Side-chain changes in a minibinder against a PIN domain-containing protein

The site on this PIN domain-containing protein posed a mixed chemical problem. Its largely helical surface set aromatic and aliphatic side chains among acids and lysines, so a binder had to cover nonpolar surface without stranding charges away from water. All structures and outcomes here were computed, not measured.

Target sequence: MVLVDSSVWIEYFKGNEKAKILETLIDLNAVYINDLILAELIPSIRHKKEKELDELISSISRAPMGVNWQSIINMQTLNLKNGINKVGIVDLIIIQNAIDNDLELFSLDKHFELMSGLHKVKLFRTK

Starting binder, 63 residues: SNLTPYQEATVVLLVRLAWQMEEQGFTEAQIRAHMKTQFGLTRRQIDRLYASKARRDRARGRQ

Backbone model:
């Protein structure tokens, strides 16, 4: 089961080949989304007046969100100690959500590659 | 076909919904009615949905 962040969805909506595997994951019923990712995606979908997509993406399996702020602080502290800088708090919340729900994270953002070993987040890998 | 990537994503997600409804015991007639009522799809759009579903069913038809 895979948590798919907004970077993948955005490129999929552009028709980009690097996100095409998302179609296969949807067909396998393997995709999770969360409220943060929806908040990033829905405004643009509504602006383009894609009413069906608005409803359908909201119906994808939802990973419940909670924020353990001490864990977020610890993650960013460890990032800085390891020379990993300029990571947004949003990215750390996404890592925590994937870990808490035992999901692999599918993202095109390279920051997650840098952090994957450090924070024990499983990354979905394309061939 | 000349669907935009948004329209193609919509078809993919509609097929996913159709599979979920089948798993819940809904008939094709009930699923077609739902697509019309919930999303306002035309018969042509629903036929296109089911053509896409048939291709994807064959891809999954490895059982």
């Amino acid at each position: 089961m895979v948590l798919v962040d907004s970077s993948v969805w955005i490129e999929y909506f552009k028709g980009n080949e690097k996100a095409k595997i998302l179609e296969t994951l949807i067909d396998l019923n393997a995709v999770y989304i969360n409220d943060l990712i929806l908040a990033e995606l829905i405004p643009s979908i509504r602006h383009k007046k894609e009413k069906e997509l608005d409803e359908l993406i909201s119906s994808i399996s939802r990973a419940p969100m909670g924020v353990n702020w001490q864990s977020i602080i610890n993650m960013q502290t460890l990032n800085l100690k390891n020379g990993i800088n300029k990571v947004g708090i949003v990215d750390l919340i996404i890592i925590q959500n994937a870990i808490d729900n035992d999901l692999e994270l599918f993202s095109l953002d390279k920051h997650f590659e840098l952090m994957s070993g450090l924070h024990k987040v499983k990354l979905f890998r394309t061939k | 076909s000349n669907l935009t990537p948004y329209q193609e994503a919509t078809v993919v997600l509609l097929v996913r919904l159709a599979w979920q409804m089948e798993e819940q015991g809904f008939t094709e007639a009930q699923i077609r009615a739902h697509m019309k009522t919930q999303f306002g799809l035309t018969r042509r759009q629903i036929d296109r949905l089911y053509a896409s579903k048939a291709r994807r069913d064959r891809a999954r038809g490895r059982q």

The binder's first helix made most of the contacts, with help from the second and third. Each round tested one change against the baseline, the best design up to that point.

Round 1 made Phe39→Trp in the binder's second helix, where phenylalanine lay against target Glu52, Glu55 and Leu56. As I read the prediction, this was a loss for binding. Tryptophan kept the same neighbours, but binder Gln38 lost its hydrogen bond to target Glu55, perhaps disturbed by the larger ring. Phe39 stayed.

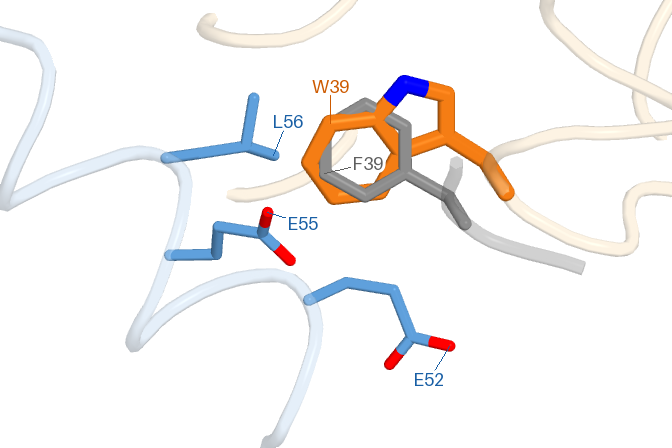
Phe39→Trp is shown with the old side chain in gray, the new one in orange, and target Glu52, Glu55 and Leu56 in blue. Dashes in these pictures mark polar contacts in a single prediction; only those that persist from model to model count as bonds in the text.

Round 2 tried Ala9→Ser in the first helix, where alanine touched target Tyr12 and Phe13. Assessed against the target, the variant showed a large loss in predicted affinity and was dropped. It could not be placed reliably, possibly because a hydroxyl is costly to bury among aromatic rings.

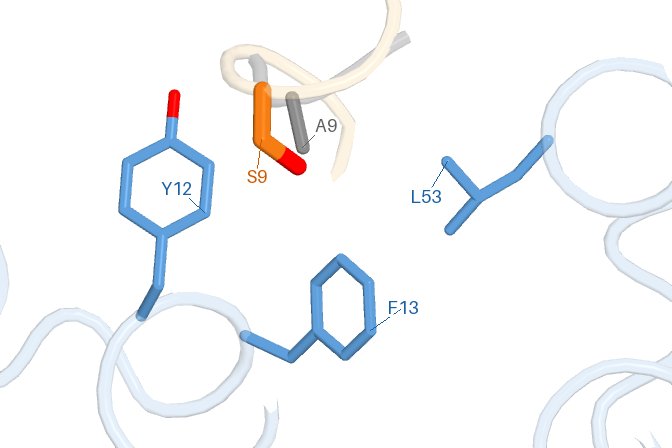
Ala9→Ser is overlaid on the baseline pose beside target Tyr12, Phe13 and Leu53.

Round 3 made Leu13→Val, at a first-helix position nestled against target Ile26, Leu56 and Ile60. The variant was predicted to perform far worse than the baseline, and no dependable complex emerged. Valine is also nonpolar, but its shorter reach and lower helix propensity probably counted against it. Leucine was retained.

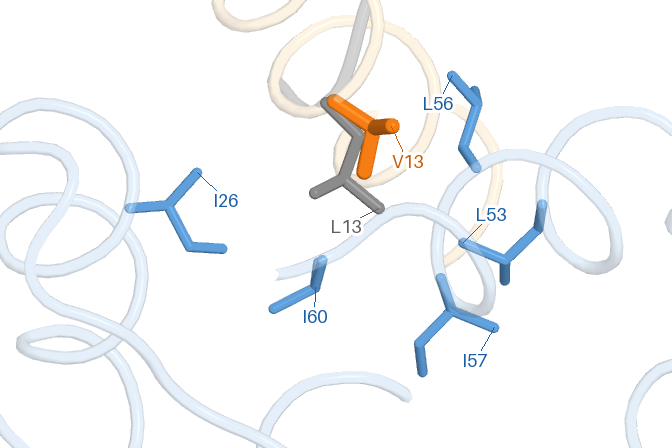
Leu13→Val is overlaid on the baseline pose near target Ile26, Leu56 and Ile60.

Round 4 tested Leu13→Lys, replacing the same contacts with target Ile26, Leu56 and Ile60. With lysine, the binder was expected to bind far less avidly, and the change was discarded. Its placement was uncertain, but the original arrangement would likely have buried a charge among hydrocarbons.

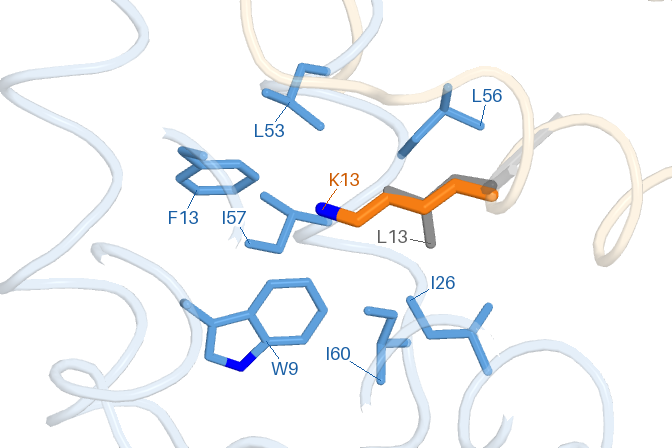
Lysine from Leu13→Lys is set on the baseline pose among target Trp9, Phe13, Ile26, Leu56 and Ile60.

Round 5 introduced Pro5→Asp near the start of the first helix, where proline rested on target Lys14 and Gly15. The variant was predicted to bind much less avidly than the baseline and was set aside. No trustworthy pose resulted. Proline's compact, rigid ring may have mattered more than any charge pairing with the nearby lysine.

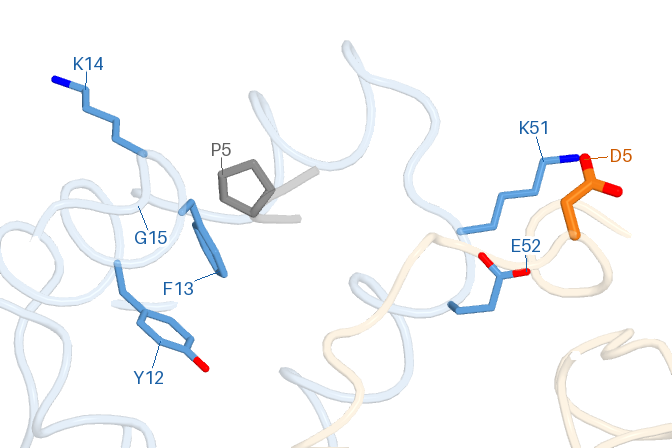
Pro5→Asp is overlaid on the baseline pose near target Tyr12, Phe13, Lys14 and Gly15.

Round 6 made Tyr6→Trp in the first helix, where tyrosine sat among target Phe13, Lys48, Glu50 and Leu53. I read the computed result as a non-event for binding. Tryptophan kept those contacts, reached target Ile45 and hydrogen-bonded to the Phe13 backbone, while binder Arg16 lost its hydrogen bond to target Asn29. Either aromatic ring appeared adequate, and tyrosine stayed.

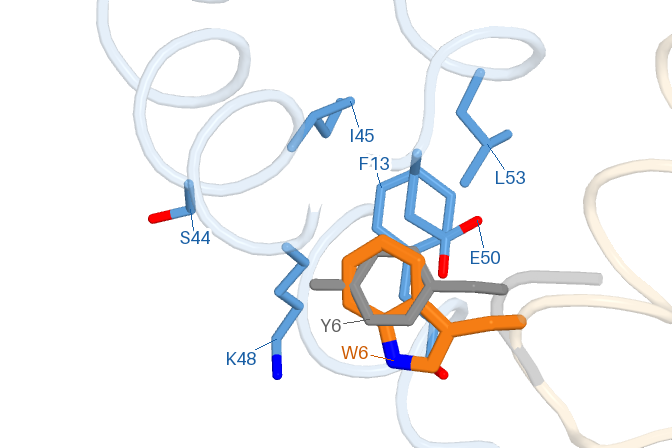
Tyr6→Trp appears with target Phe13, Ile45, Lys48, Glu50 and Leu53.

Round 7 tried Arg16→Ser in the first helix. Arginine leaned on target Ile26 and Ile60 and hydrogen-bonded to Asn29. The comparison gave essentially no change in predicted affinity. Serine only grazed Ile26, suggesting that arginine's contacts brought little net benefit. The baseline kept Arg16.

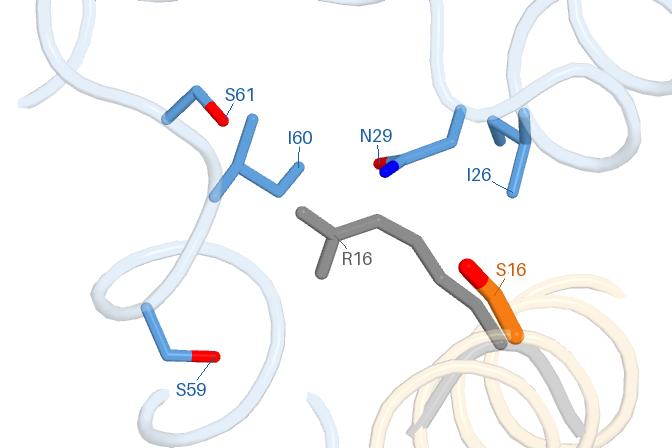
Arg16→Ser appears with target Ile26, Asn29, Ser59 and Ile60.

Round 8 made Arg56→Asn in the third helix, where arginine formed salt bridges with target Glu23 and Asp27. In the modelling, the variant performed far worse than the baseline and found no convincing position on the target. A short, neutral amide presumably could not replace a long cation spanning those acids, so arginine remained.

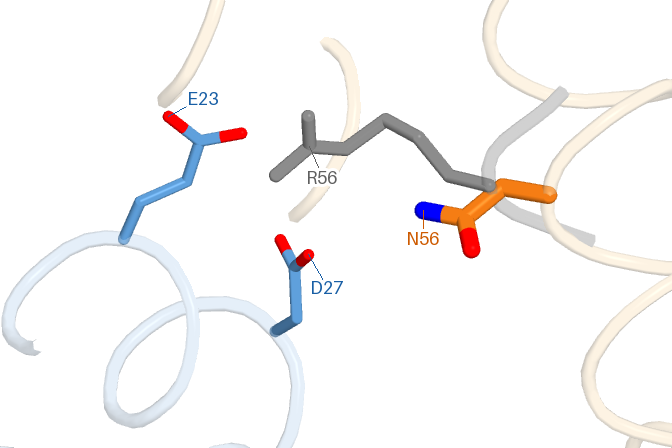
Arg56→Asn is overlaid on the baseline pose beside target Glu23 and Asp27.

Round 9 tested Pro5→Leu, revisiting the binder's contact with target Lys14 and Gly15. With leucine, the prediction was for less avid binding, and proline stayed. Leucine made no consistent contact with the target, which suggested that nonpolar character could not substitute for proline's shape.

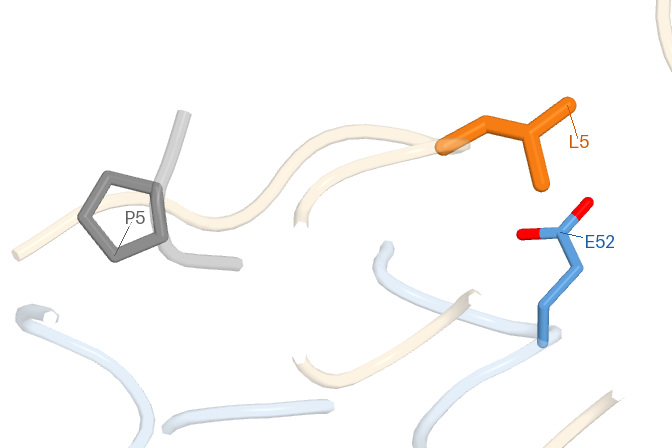
Pro5→Leu is shown with target Glu52, the old binder overlaid on the new pose.

Round 10 introduced Trp19→Lys in the first helix, where the indole lay against target Asp27. The variant was expected to bind far less avidly than the baseline and was rejected. With no reliable complex to inspect, the cause was unclear, though the broad ring may have supplied packing that a complementary charge could not.

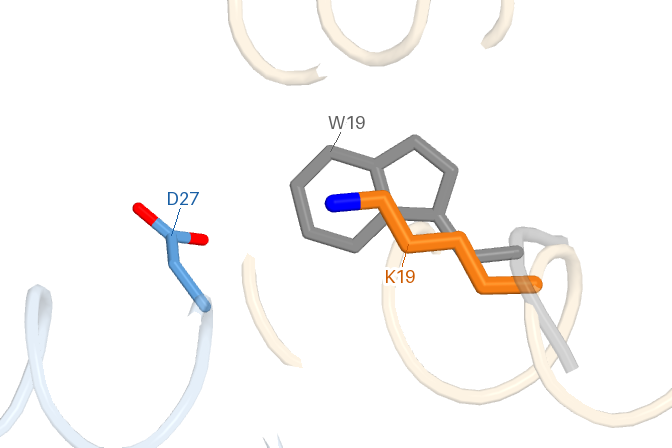
Trp19→Lys appears beside target Asp27.

Round 11 made Tyr6→Ser, at the binder position surrounded by target Phe13, Lys48, Glu50 and Leu53. To my eye, the prediction was a large loss for binding. The binding mode became uncertain, probably because serine left empty the space that tyrosine or tryptophan filled. Tyr6 was kept.

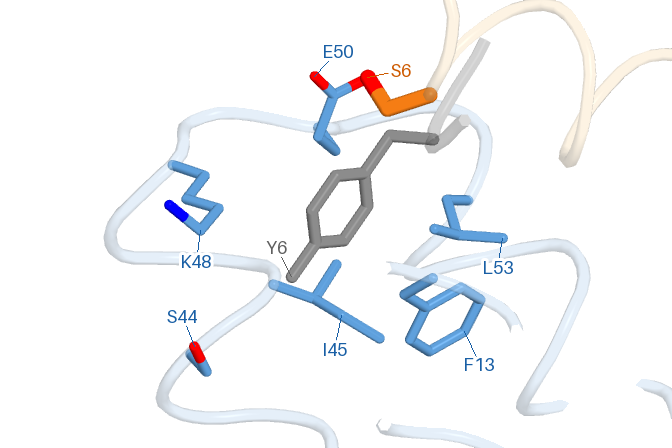
Tyr6→Ser is overlaid on the baseline pose among target Phe13, Ile45, Lys48, Glu50 and Leu53.

Round 12 tried Ala9→Leu, where the binder's methyl group met target Tyr12 and Phe13. Assessed against the target, the variant showed a large gain in predicted affinity and became the baseline. Leucine kept those contacts and extended to target Trp9 and Leu53, apparently filling a hydrophobic recess that alanine underfilled and serine suited poorly. Binder Pro5 shifted from target Lys14 and Gly15 to Tyr12, and binder Arg16 left target Ile60. Binder Glu8 gained a salt bridge to target Lys20 while approaching the like charge of Glu23.

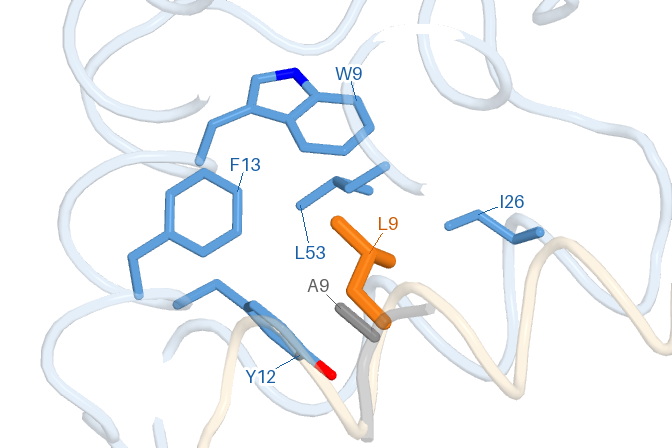
Ala9→Leu appears with target Trp9, Tyr12, Phe13, Ile26 and Leu53.

Round 13 made Glu8→Met in the first helix, replacing the acid that paired with target Lys20 and sat near Glu23. The variant was predicted to perform on par with the baseline. Methionine merely brushed target Tyr12 and Glu23, and removing an attraction together with a repulsion may have cancelled out. Glu8 stayed.

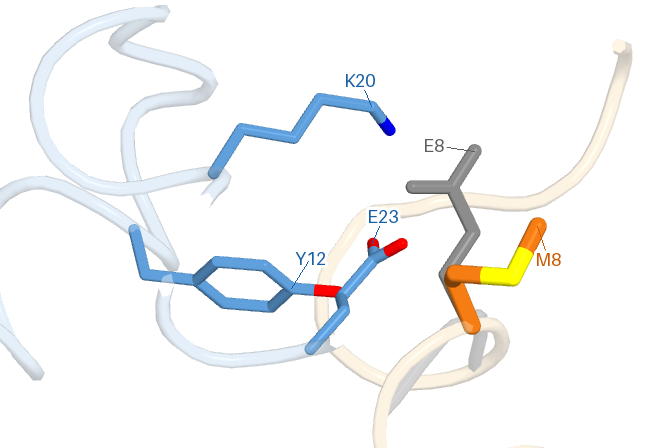
Glu8→Met appears with target Tyr12, Lys20 and Glu23.

Round 14 tested Gln38→His in the second helix, where glutamine touched and hydrogen-bonded to target Glu55. With histidine, the binder was expected to bind more avidly, and the change joined Leu9 in the baseline. Histidine made the same kinds of contact, while binder Arg16 lost its hydrogen bond to target Asn29. The contacts did not explain the gain, although a less flexible side chain might have cost less to immobilize.

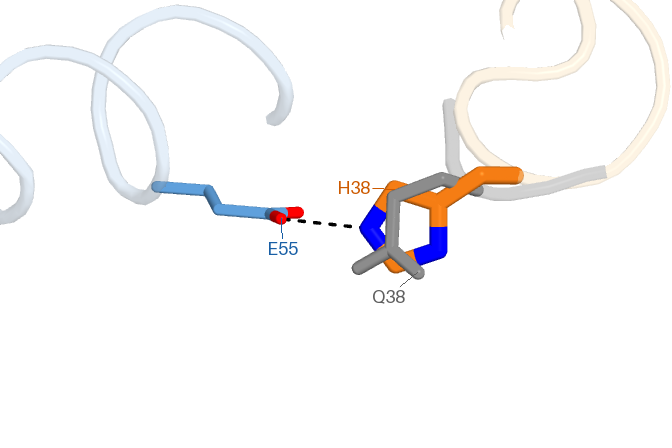
Gln38→His appears beside target Glu55.

Round 15 introduced Phe39→Lys, where the binder's ring covered target Glu52, Glu55 and Leu56. The variant was predicted to bind less avidly than the baseline and was not kept. Lysine formed salt bridges with both glutamates, and binder Thr10 reached target Glu52. However, position 39 lost its contact with Leu56, and binder His38 let go of Glu55. The new charge pairs apparently did not repay those losses.

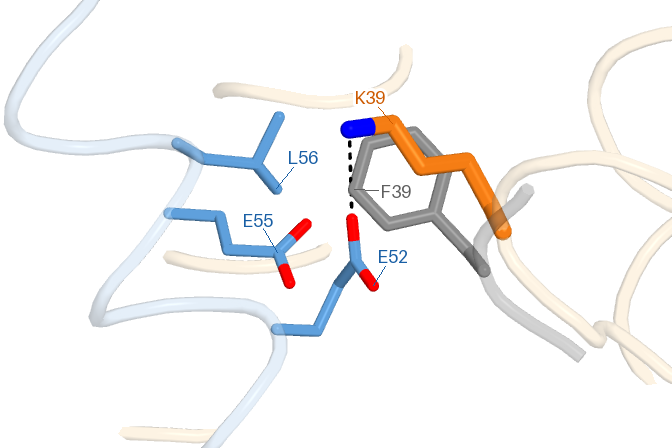
Phe39→Lys appears with target Glu52, Glu55 and Leu56.

Round 16 made Arg60→Thr in the third helix, where arginine scarcely reached target Asp27. The variant was computed to perform better than the baseline and was adopted. Threonine settled against Asp27, and binder Arg56 gained a salt bridge to target Glu23, as it had in the starting design. Binder Arg16 traded target Ile26 for hydrogen bonds to the Ser59 side chain and backbone. A smaller, neutral residue may have helped the third helix seat itself.

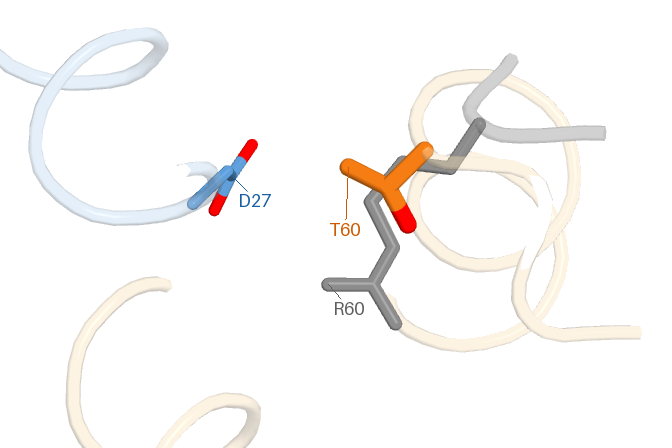
Arg60→Thr appears beside target Asp27.

The best design combined Ala9→Leu, Gln38→His and Arg60→Thr. Its predicted binding was far better than that of the start, and its interface was modelled with confidence.

Final binder: SNLTPYQELTVVLLVRLAWQMEEQGFTEAQIRAHMKTHFGLTRRQIDRLYASKARRDRATGRQ

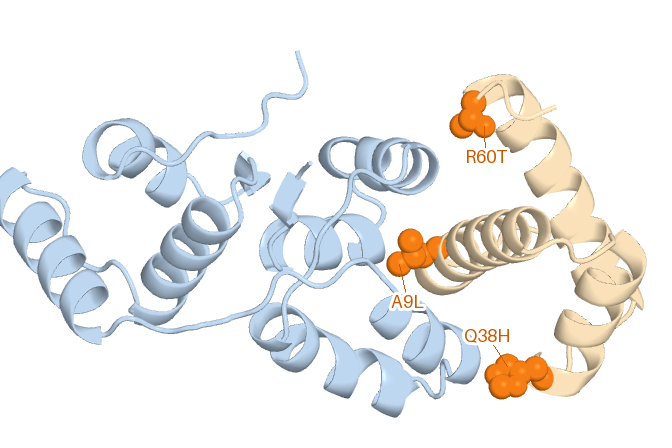
The whole final complex shows the target in pale blue and the binder in pale orange, with Leu9, His38 and Thr60 as orange spheres.

Overall, the predictions favored a well-filled nonpolar face on the binder's first helix: an aromatic ring at position 6, leucine at 9 against target Trp9, Tyr12, Phe13 and Leu53, and leucine at 13 against target Ile26, Leu56 and Ile60. Around that core they favored binder Pro5 and Trp19, His38 on target Glu55, Phe39 on target Leu56, Arg56 across target Glu23 and Asp27, and a small, neutral threonine at 60. Binder positions 8 and 16 each tolerated the one substitution tried. The predictions argued against serine at 6 or 9, a shorter or charged residue at 13, tryptophan at 39, and giving up Pro5 or Arg56. They also disfavored trading the rings at 19 and 39 for lysine, even with target acids close by.